The target was an immunity protein 45 domain-containing protein from Comamonadaceae, possibly a single domain of it. The site combined exposed aromatic and aliphatic side chains with a few charged ones, spread over loops, strands and short helical stretches. The binder was a 118-residue nanobody, numbered sequentially along its chain rather than by an antibody scheme.

Target sequence: MSTKEPAIGGVKASWSPLSSWPSTLIYRGTVFRCLKAVWPYENVVDFMVVVDHESPCGFAFIVTTGYKAGHILVKLPVDARAPNAQALSTDWIIANWAYWIYPECPVECVRVIENYPSEVQIEDAALSAPRGLQMK

Starting nanobody: EVQLVESGGGLVQAGGSLRLSCAASGSTLSSFAMRWYRQAPGKQRELVASIMDDGSTFYVDSVKGRFTISRDNAENTLYLQMNSLKPEDTAVYYCWDPLSWSGGEIYWGQGTQVTVSS

The two are predicted to dock like this:
Amino acid sequence: MSTKEPAIGGVKASWSPLSSWPSTLIYRGTVFRCLKAVWPYENVVDFMVVVDHESPCGFAFIVTTGYKAGHILVKLPVDARAPNAQALSTDWIIANWAYWIYPECPVECVRVIENYPSEVQIEDAALSAPRGLQMK
Amino acid sequence: EVQLVESGGGLVQAGGSLRLSCAASGSTLSSFAMRWYRQAPGKQRELVASIMDDGSTFYVDSVKGRFTISRDNAENTLYLQMNSLKPEDTAVYYCWDPLSWSGGEIYWGQGTQVTVSS
């Protein structure tokens, strides 16, 4: 919290299981935290939905954590896109996670947040949140 | 754009071995994650094995210890060495690059048939 900051309310964004994600839509910037990773230096890996105009559905997933950060994980088929929306279909993502996205992590081990939280303030000498570590 | 062609399938007796190949035509393999899938008659396509660009691998439990996935960047080819084959391994095998697509569709090749007789 900053010294002149407004009252810092609770962080509103929190991680939820993908299998019970409350929205029918998944927007760009949404982060999927996989509690299992196949890469040798991480136990957990995050993927973020990004706009990719060359992808069939207009979106791609990129790795945002660890050794592989910056790699494109996958570009999804047109069917992954929600009808008449600039978003992915939650039902499609859940049903096709093991087939198209990251079968190495079971869908029940995936947590979702709409974006990385931005409420954390860097105080004068205060700690900042570790890069890419928002989980408990 | 990468086009993938699977080969090396065939008829083999239980306990036998086959080596599947997946060649990228016209360009280099570009994905850092390549996978083999299989589809048995009347079933959904399922993951078999994965290999990352750093050599890390993943295998589904039913093939661990029997199958080995590898890639040869110089020959632009993905391999699946299948040992100790069982009748349950009978399927059409597909390789897949998560970054490949054509005309707005994710590209799947014709696959290569593996048939394991008891």

In the starting complex, binder F32 in CDR1 lay against target W39, V63, H71 and L73. CDR2 covered target V38 and paired its D53 and D54 with target K68, while binder R35 and S50 engaged target E104. CDR3 and the framework met target P56, V74, K75, Y99, W100 and P103.

Every structure and effect described here came from computational prediction, and none was confirmed by experiment. Each variant was built on and compared with the baseline, meaning the best design up to that point.

## Variant 1: M52F

With M52F in CDR2, predicted affinity rose sharply. The methionine had packed only on target V38, whereas the phenylalanine kept that contact and also reached target W39, Y102 and E104. A broad, rigid ring probably filled the space beside these aromatic residues better than a thin, flexible chain. Elsewhere, binder L47 gained target E104 and binder P98 gained target W100, while binder W101 lost target K75. M52F entered the baseline.

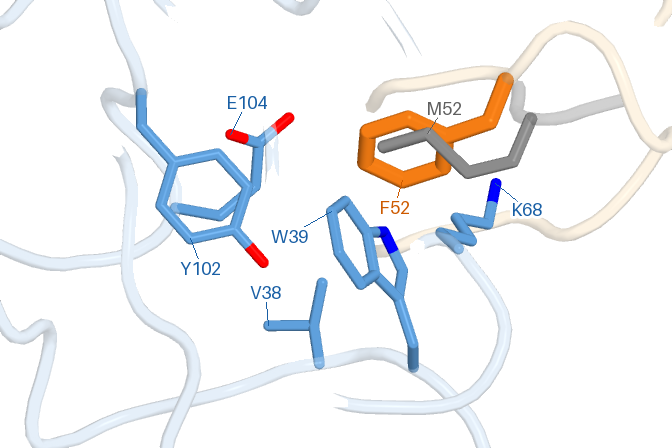
M52F beside target V38, W39, K68, Y102 and E104, with the old side chain in gray, the new one in orange and target residues in blue. Dashes in these pictures mark polar contacts in a single prediction; the text counts only contacts that most of the models share.

## Variant 2: S50F/F58Y

The CDR2 pair S50F/F58Y was strongly disfavored by the calculation. In the baseline, binder S50 had hydrogen-bonded to target E104, and binder F58 had packed on target V38 and E104. The variant had no reliable docked structure, so its contacts could not be read. Phenylalanine at 50 removed a hydroxyl and added bulk beside a carboxylate, a plausible cause, although the tyrosine could have contributed. Neither replacement was kept.

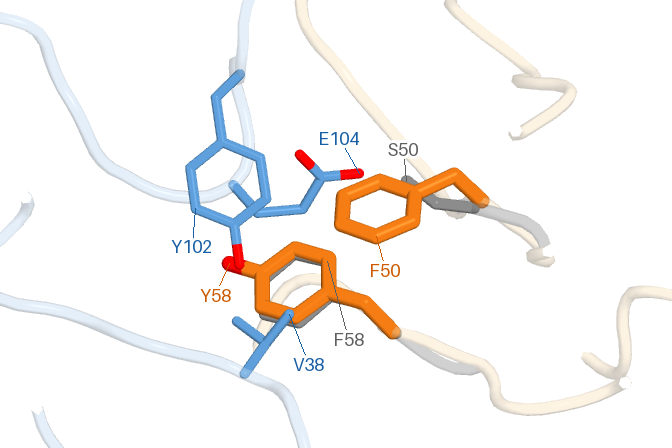
S50F/F58Y near target V38, Y102 and E104, with the variant overlaid on the baseline pose.

## Variant 3: R35F/D54Q/W96M

R35F/D54Q/W96M, which spanned all three CDRs, was expected to be a much weaker binder. Binder R35 had formed a salt bridge with target E104 and packed on P103. Binder D54 had paired with target K68 and hydrogen-bonded to Y67, and binder W96 had bonded to the backbone of target Y99 while resting on W100. The replacements removed both charges and the indole, and the complex could no longer be placed with confidence. The loss could not be assigned to any one of them, and the baseline stood.

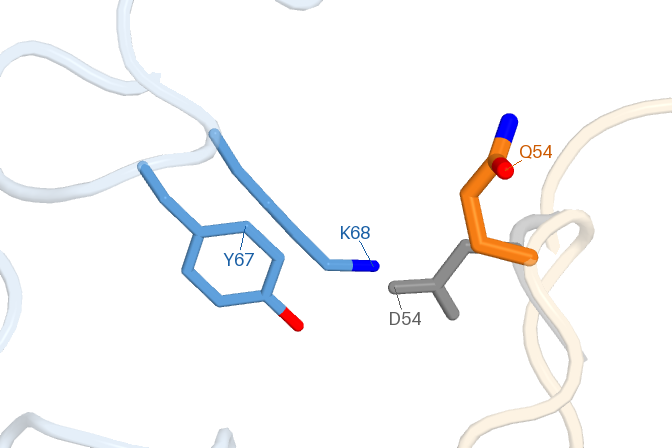
D54Q near target Y67 and K68, with the variant superimposed on the baseline pose.

## Variant 4: S56K/F58N

S56K/F58N in CDR2 lowered predicted affinity by a wide margin. Binder S56 had only grazed target W39 and Y67, and the lysine merely brushed target V38. Asparagine at 58 still met V38 but lost the phenylalanine's packing on target E104, as did binder S50. The pair apparently gave up hydrophobic surface and gained little, though the two effects were not separated. Both replacements were dropped.

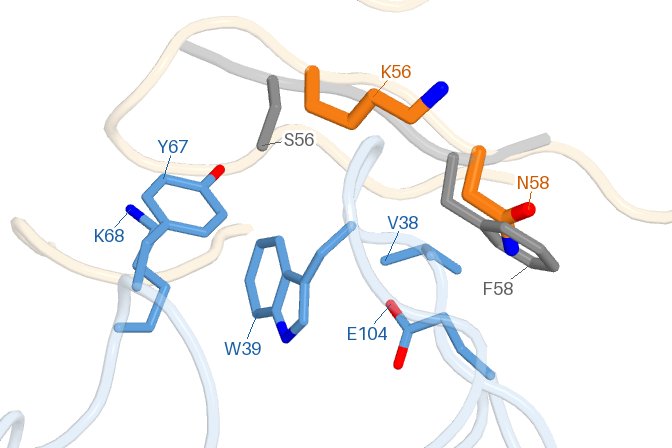
S56K/F58N with target V38, W39, Y67, K68 and E104.

## Variant 5: F52P/D54E

F52P/D54E, also in CDR2, was expected to hurt badly. No dependable pose emerged. Proline removed the ring that had lain against target V38, W39, Y102 and E104, and it may also have strained the loop. Glutamate kept the charge of binder D54 but held it farther out, which could have disturbed the bonds to target Y67 and K68. The baseline was unchanged.

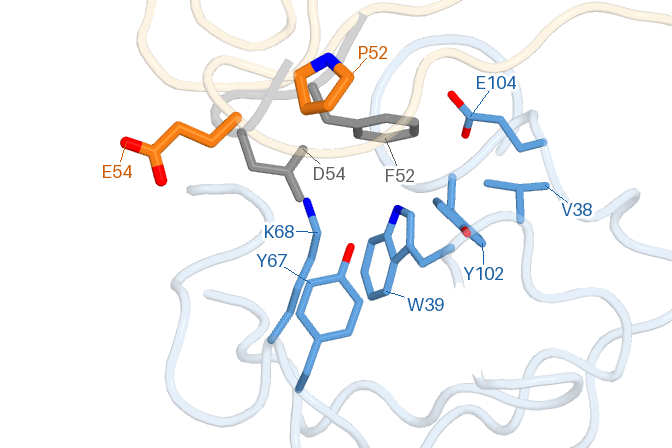
F52P/D54E laid onto the baseline pose, with target V38, W39, Y67, K68, Y102 and E104.

## Variant 6: F52G/P98D

The calculation heavily disfavored the combination of F52G in CDR2 and P98D in CDR3. The placement of the nanobody again became uncertain. Glycine left no side chain to fill the space by target W39 and Y102, and aspartate put a charge where binder P98 had packed on target V74 and W100. Either could have spoiled a nonpolar contact, and neither was carried forward.

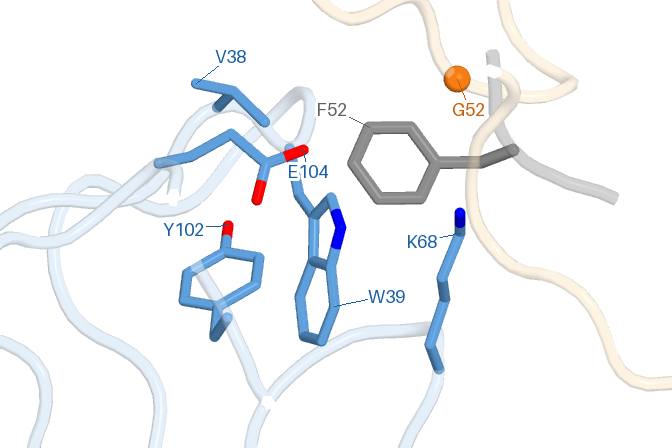
F52G with target V38, W39, K68, Y102 and E104.

## Variant 7: R35Q/I106E

For R35Q in CDR1 together with I106E in CDR3, predicted affinity fell steeply. Glutamine could not reproduce the salt bridge from binder R35 to target E104. Binder I106 had been in only light contact with target N96, Y99 and W100, but glutamate brought a charge to that largely aromatic surface. With no trustworthy pose to inspect, both explanations remained inferences. The variant was set aside.

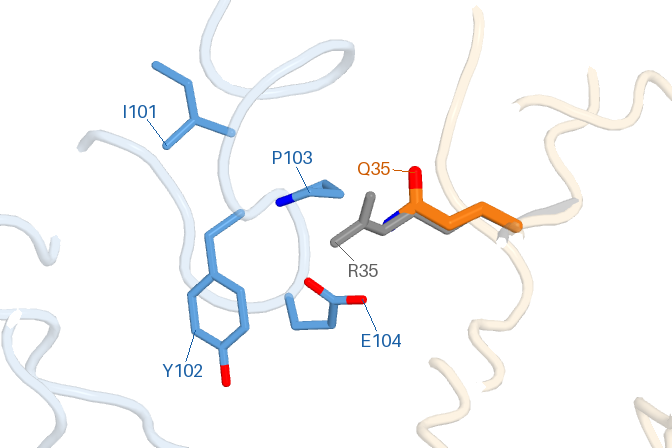
R35Q near target I101, Y102, P103 and E104, with the variant placed on the baseline pose.

## Variant 8: S56W

S56W in CDR2 was expected to help. Where the serine had hardly reached the target, tryptophan packed on target W39 and P40 and hydrogen-bonded to the backbone of V38. An indole offers both a flat face and an NH donor, which seemed to suit this loop. Binder D53 also gained packing on target H71, and binder L99 on target I72. Binder Y37 and S50 lost some packing and binder D54 lost its bond to target Y67, but the gains evidently outweighed these costs. S56W joined the baseline.

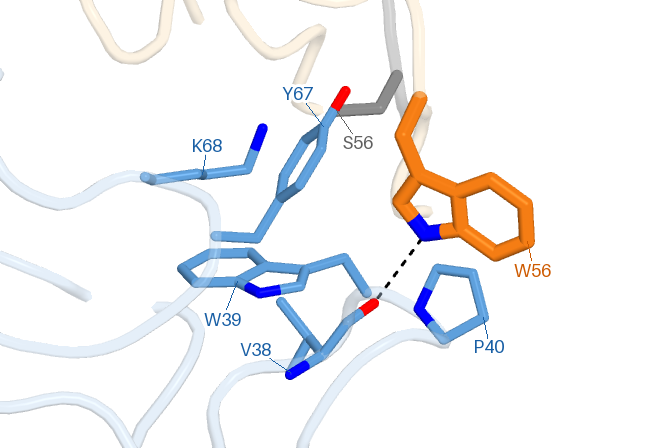
S56W with target V38, W39, P40, Y67 and K68.

## Variant 9: F32W/F58N

F32W in CDR1 combined with F58N in CDR2 gave what was expected to be a far weaker binder. Binder F32 had sat among target W39, V63, K68, H71 and L73. The tryptophan kept W39 and L73 and made hydrogen bonds to the backbone of target I72 and L73, but lost the other packing, perhaps because it was too large to sit the same way. Asparagine at 58 again lost target E104. Since F58N had also been part of variant 4, it may have accounted for much of the decline. Neither replacement was retained.

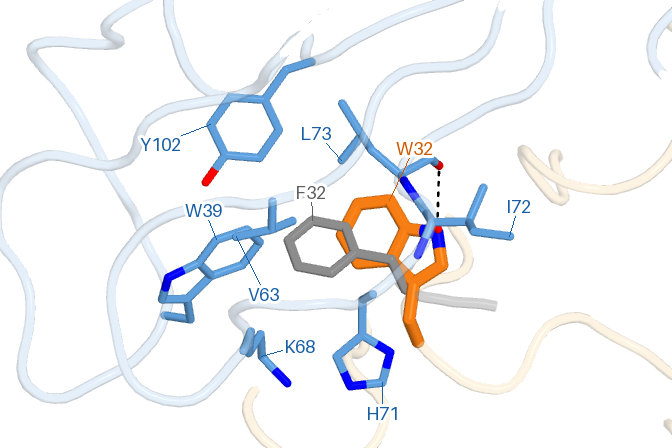
F32W with target W39, V63, K68, H71, I72, L73 and Y102.

## Variant 10: S30D/A33I/D53E

S30D/A33I/D53E, in CDR1 and CDR2, was favored by the calculation. Binder position 30 made no steady contact before or after. Isoleucine at 33 reached target Y102, which the alanine had not, and glutamate at 53 preserved the aspartate's salt bridge to target K68 and its contacts with H71. Binder R35 gained a hydrogen bond to the backbone of target I101, and packing on target E104 passed from binder F52 to S50. The added nonpolar contact at 33 was a plausible source of the gain, but it was never tested alone. All three replacements were carried forward.

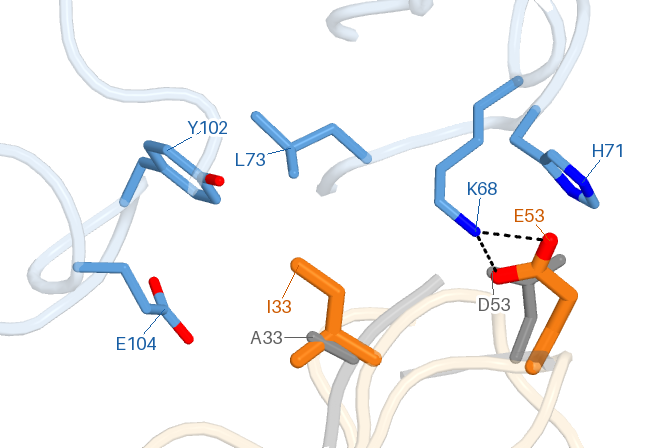
A33I and D53E with target K68, H71, L73, Y102 and E104.

## Variant 11: W56M

Predicted affinity fell with W56M in CDR2. Methionine still packed on target P40 but lost target W39 and the hydrogen bond to the V38 backbone. A new contact between binder L99 and target K75 did not make up for this. The comparison suggested that the indole's shape and donor mattered beyond simple hydrophobicity, and W56 stayed.

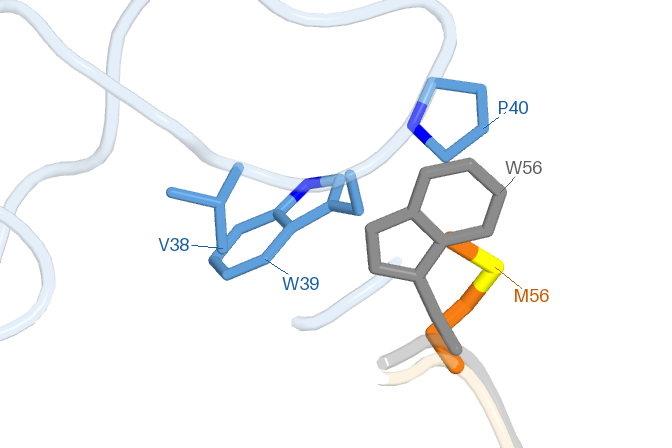
W56M with target V38, W39 and P40.

## Variant 12: W101Y

W101Y in CDR3 left predicted affinity about the same. Tyrosine kept the tryptophan's packing on target P56 and added both packing and a backbone hydrogen bond at target K75. The contacts did not explain why these additions brought no benefit. Either aromatic appeared acceptable, and the baseline kept W101.

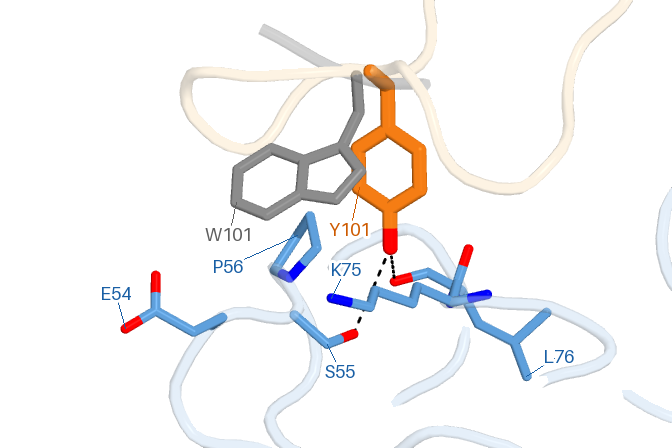
W101Y with target E54, S55, P56, K75 and L76.

## Variant 13: R35V/W56F

R35V in CDR1 with W56F in CDR2 was expected to hurt severely. The modelled complex was too uncertain to yield contacts. Valine had neither the reach nor the charge to replace arginine at target I101, P103 and E104, and phenylalanine lacked the NH that had bonded to target V38. Every variant lacking R35 had fared this badly, which pointed to the arginine, although each carried other replacements too. The baseline remained in place.

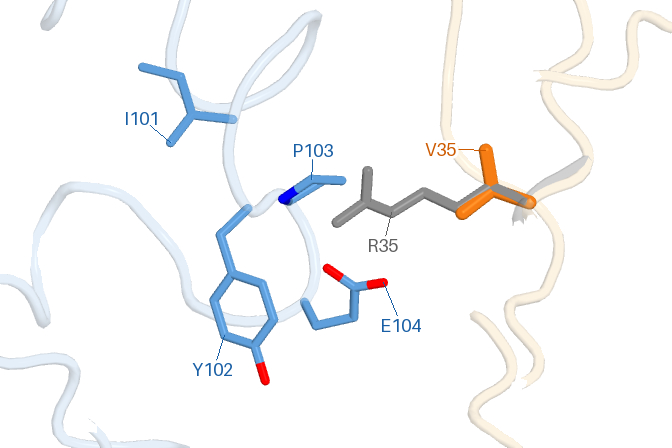
R35V near target I101, Y102, P103 and E104, with the variant overlaid on the baseline pose.

## Variant 14: F58L

The calculation disfavored F58L in CDR2. Leucine kept target V38 but, like asparagine before it, did not pack on target E104. Binder F52 and D54 picked up contacts around target P40 and Y41, while binder F32 lost target V63, R35 lost its bond to target I101, and S50 lost its packing on E104. This single replacement suggested that the phenyl ring helped by spanning V38 and E104. F58 was retained.

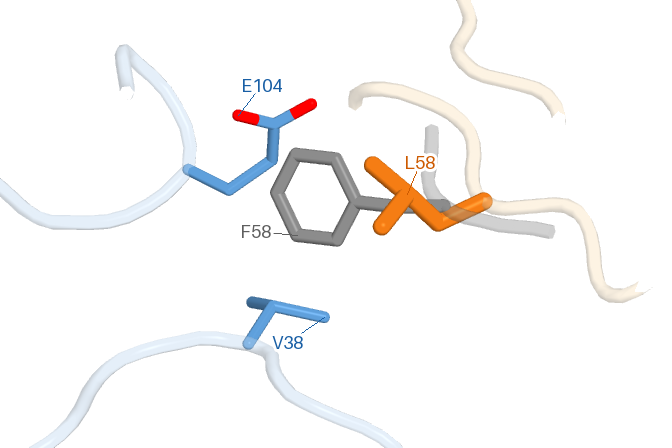
F58L with target V38 and E104.

## Variant 15: F52Y/L99P

With F52Y in CDR2 and L99P in CDR3, predicted affinity rose. Tyrosine kept the packing on target W39 and Y102, added P40, and hydrogen-bonded to Y102 and the V38 backbone. Proline gave up the leucine's contacts with target I72 and V74, instead packing on target W100 and making a backbone-to-backbone hydrogen bond with K75. Binder D54 engaged target Y41 and binder R45 gained a hydrogen bond with target Y99, while some contacts of binder F32, R35 and Y37 were lost. The new hydroxyl and a stiffer CDR3 could each have contributed. Both replacements were kept.

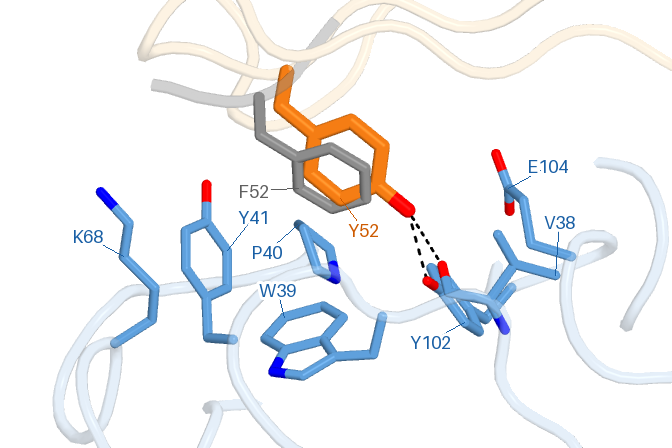
F52Y with target V38, W39, P40, Y41, K68, Y102 and E104.

## The resulting design

Variant 15 was the best design overall. It differed from the start by S30D/A33I/M52Y/D53E/S56W/L99P, had a confidently modelled interface, and was expected to be a much stronger binder.

Final nanobody: EVQLVESGGGLVQAGGSLRLSCAASGSTLDSFIMRWYRQAPGKQRELVASIYEDGWTFYVDSVKGRFTISRDNAENTLYLQMNSLKPEDTAVYYCWDPPSWSGGEIYWGQGTQVTVSS

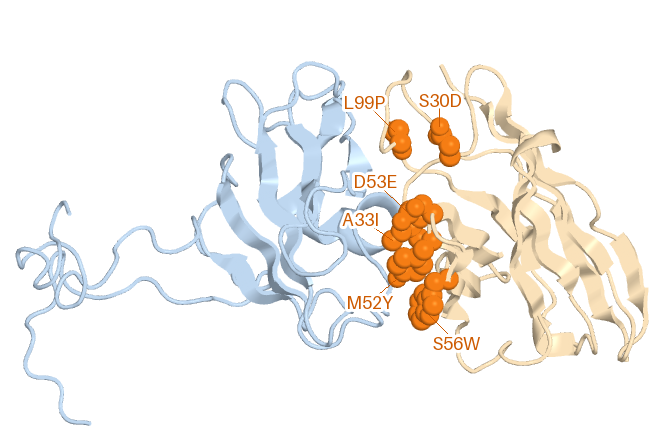
The whole final complex, with the target in pale blue, the binder in pale orange and side chains that differ from the start as orange spheres.

## What the predictions favored

The clearest preference was for aromatic side chains in CDR2, against target V38, W39, P40 and Y102. Single replacements supported phenylalanine over methionine at binder position 52, tryptophan over serine or methionine at 56, and phenylalanine over leucine at 58. Tyrosine at 52, which added hydrogen bonds to the ring's packing, was favored in combination with P99.

The best design also held complementary charges: binder R35, with the small hydroxyl of S50, at target E104, and acidic residues at binder 53 and 54 for target K68. Binder F32 and I33 supplied further nonpolar packing, while binder W96, P98, P99 and I106 covered target W100 and framework residues covered target Y99. Binder position 101 accepted tryptophan or tyrosine.

The predictions argued against giving up the rings at binder 52, 56 or 58. Removing R35, enlarging S50 or F32, and placing acids at binder 98 or 106 also looked best avoided, though that evidence came only from combined replacements.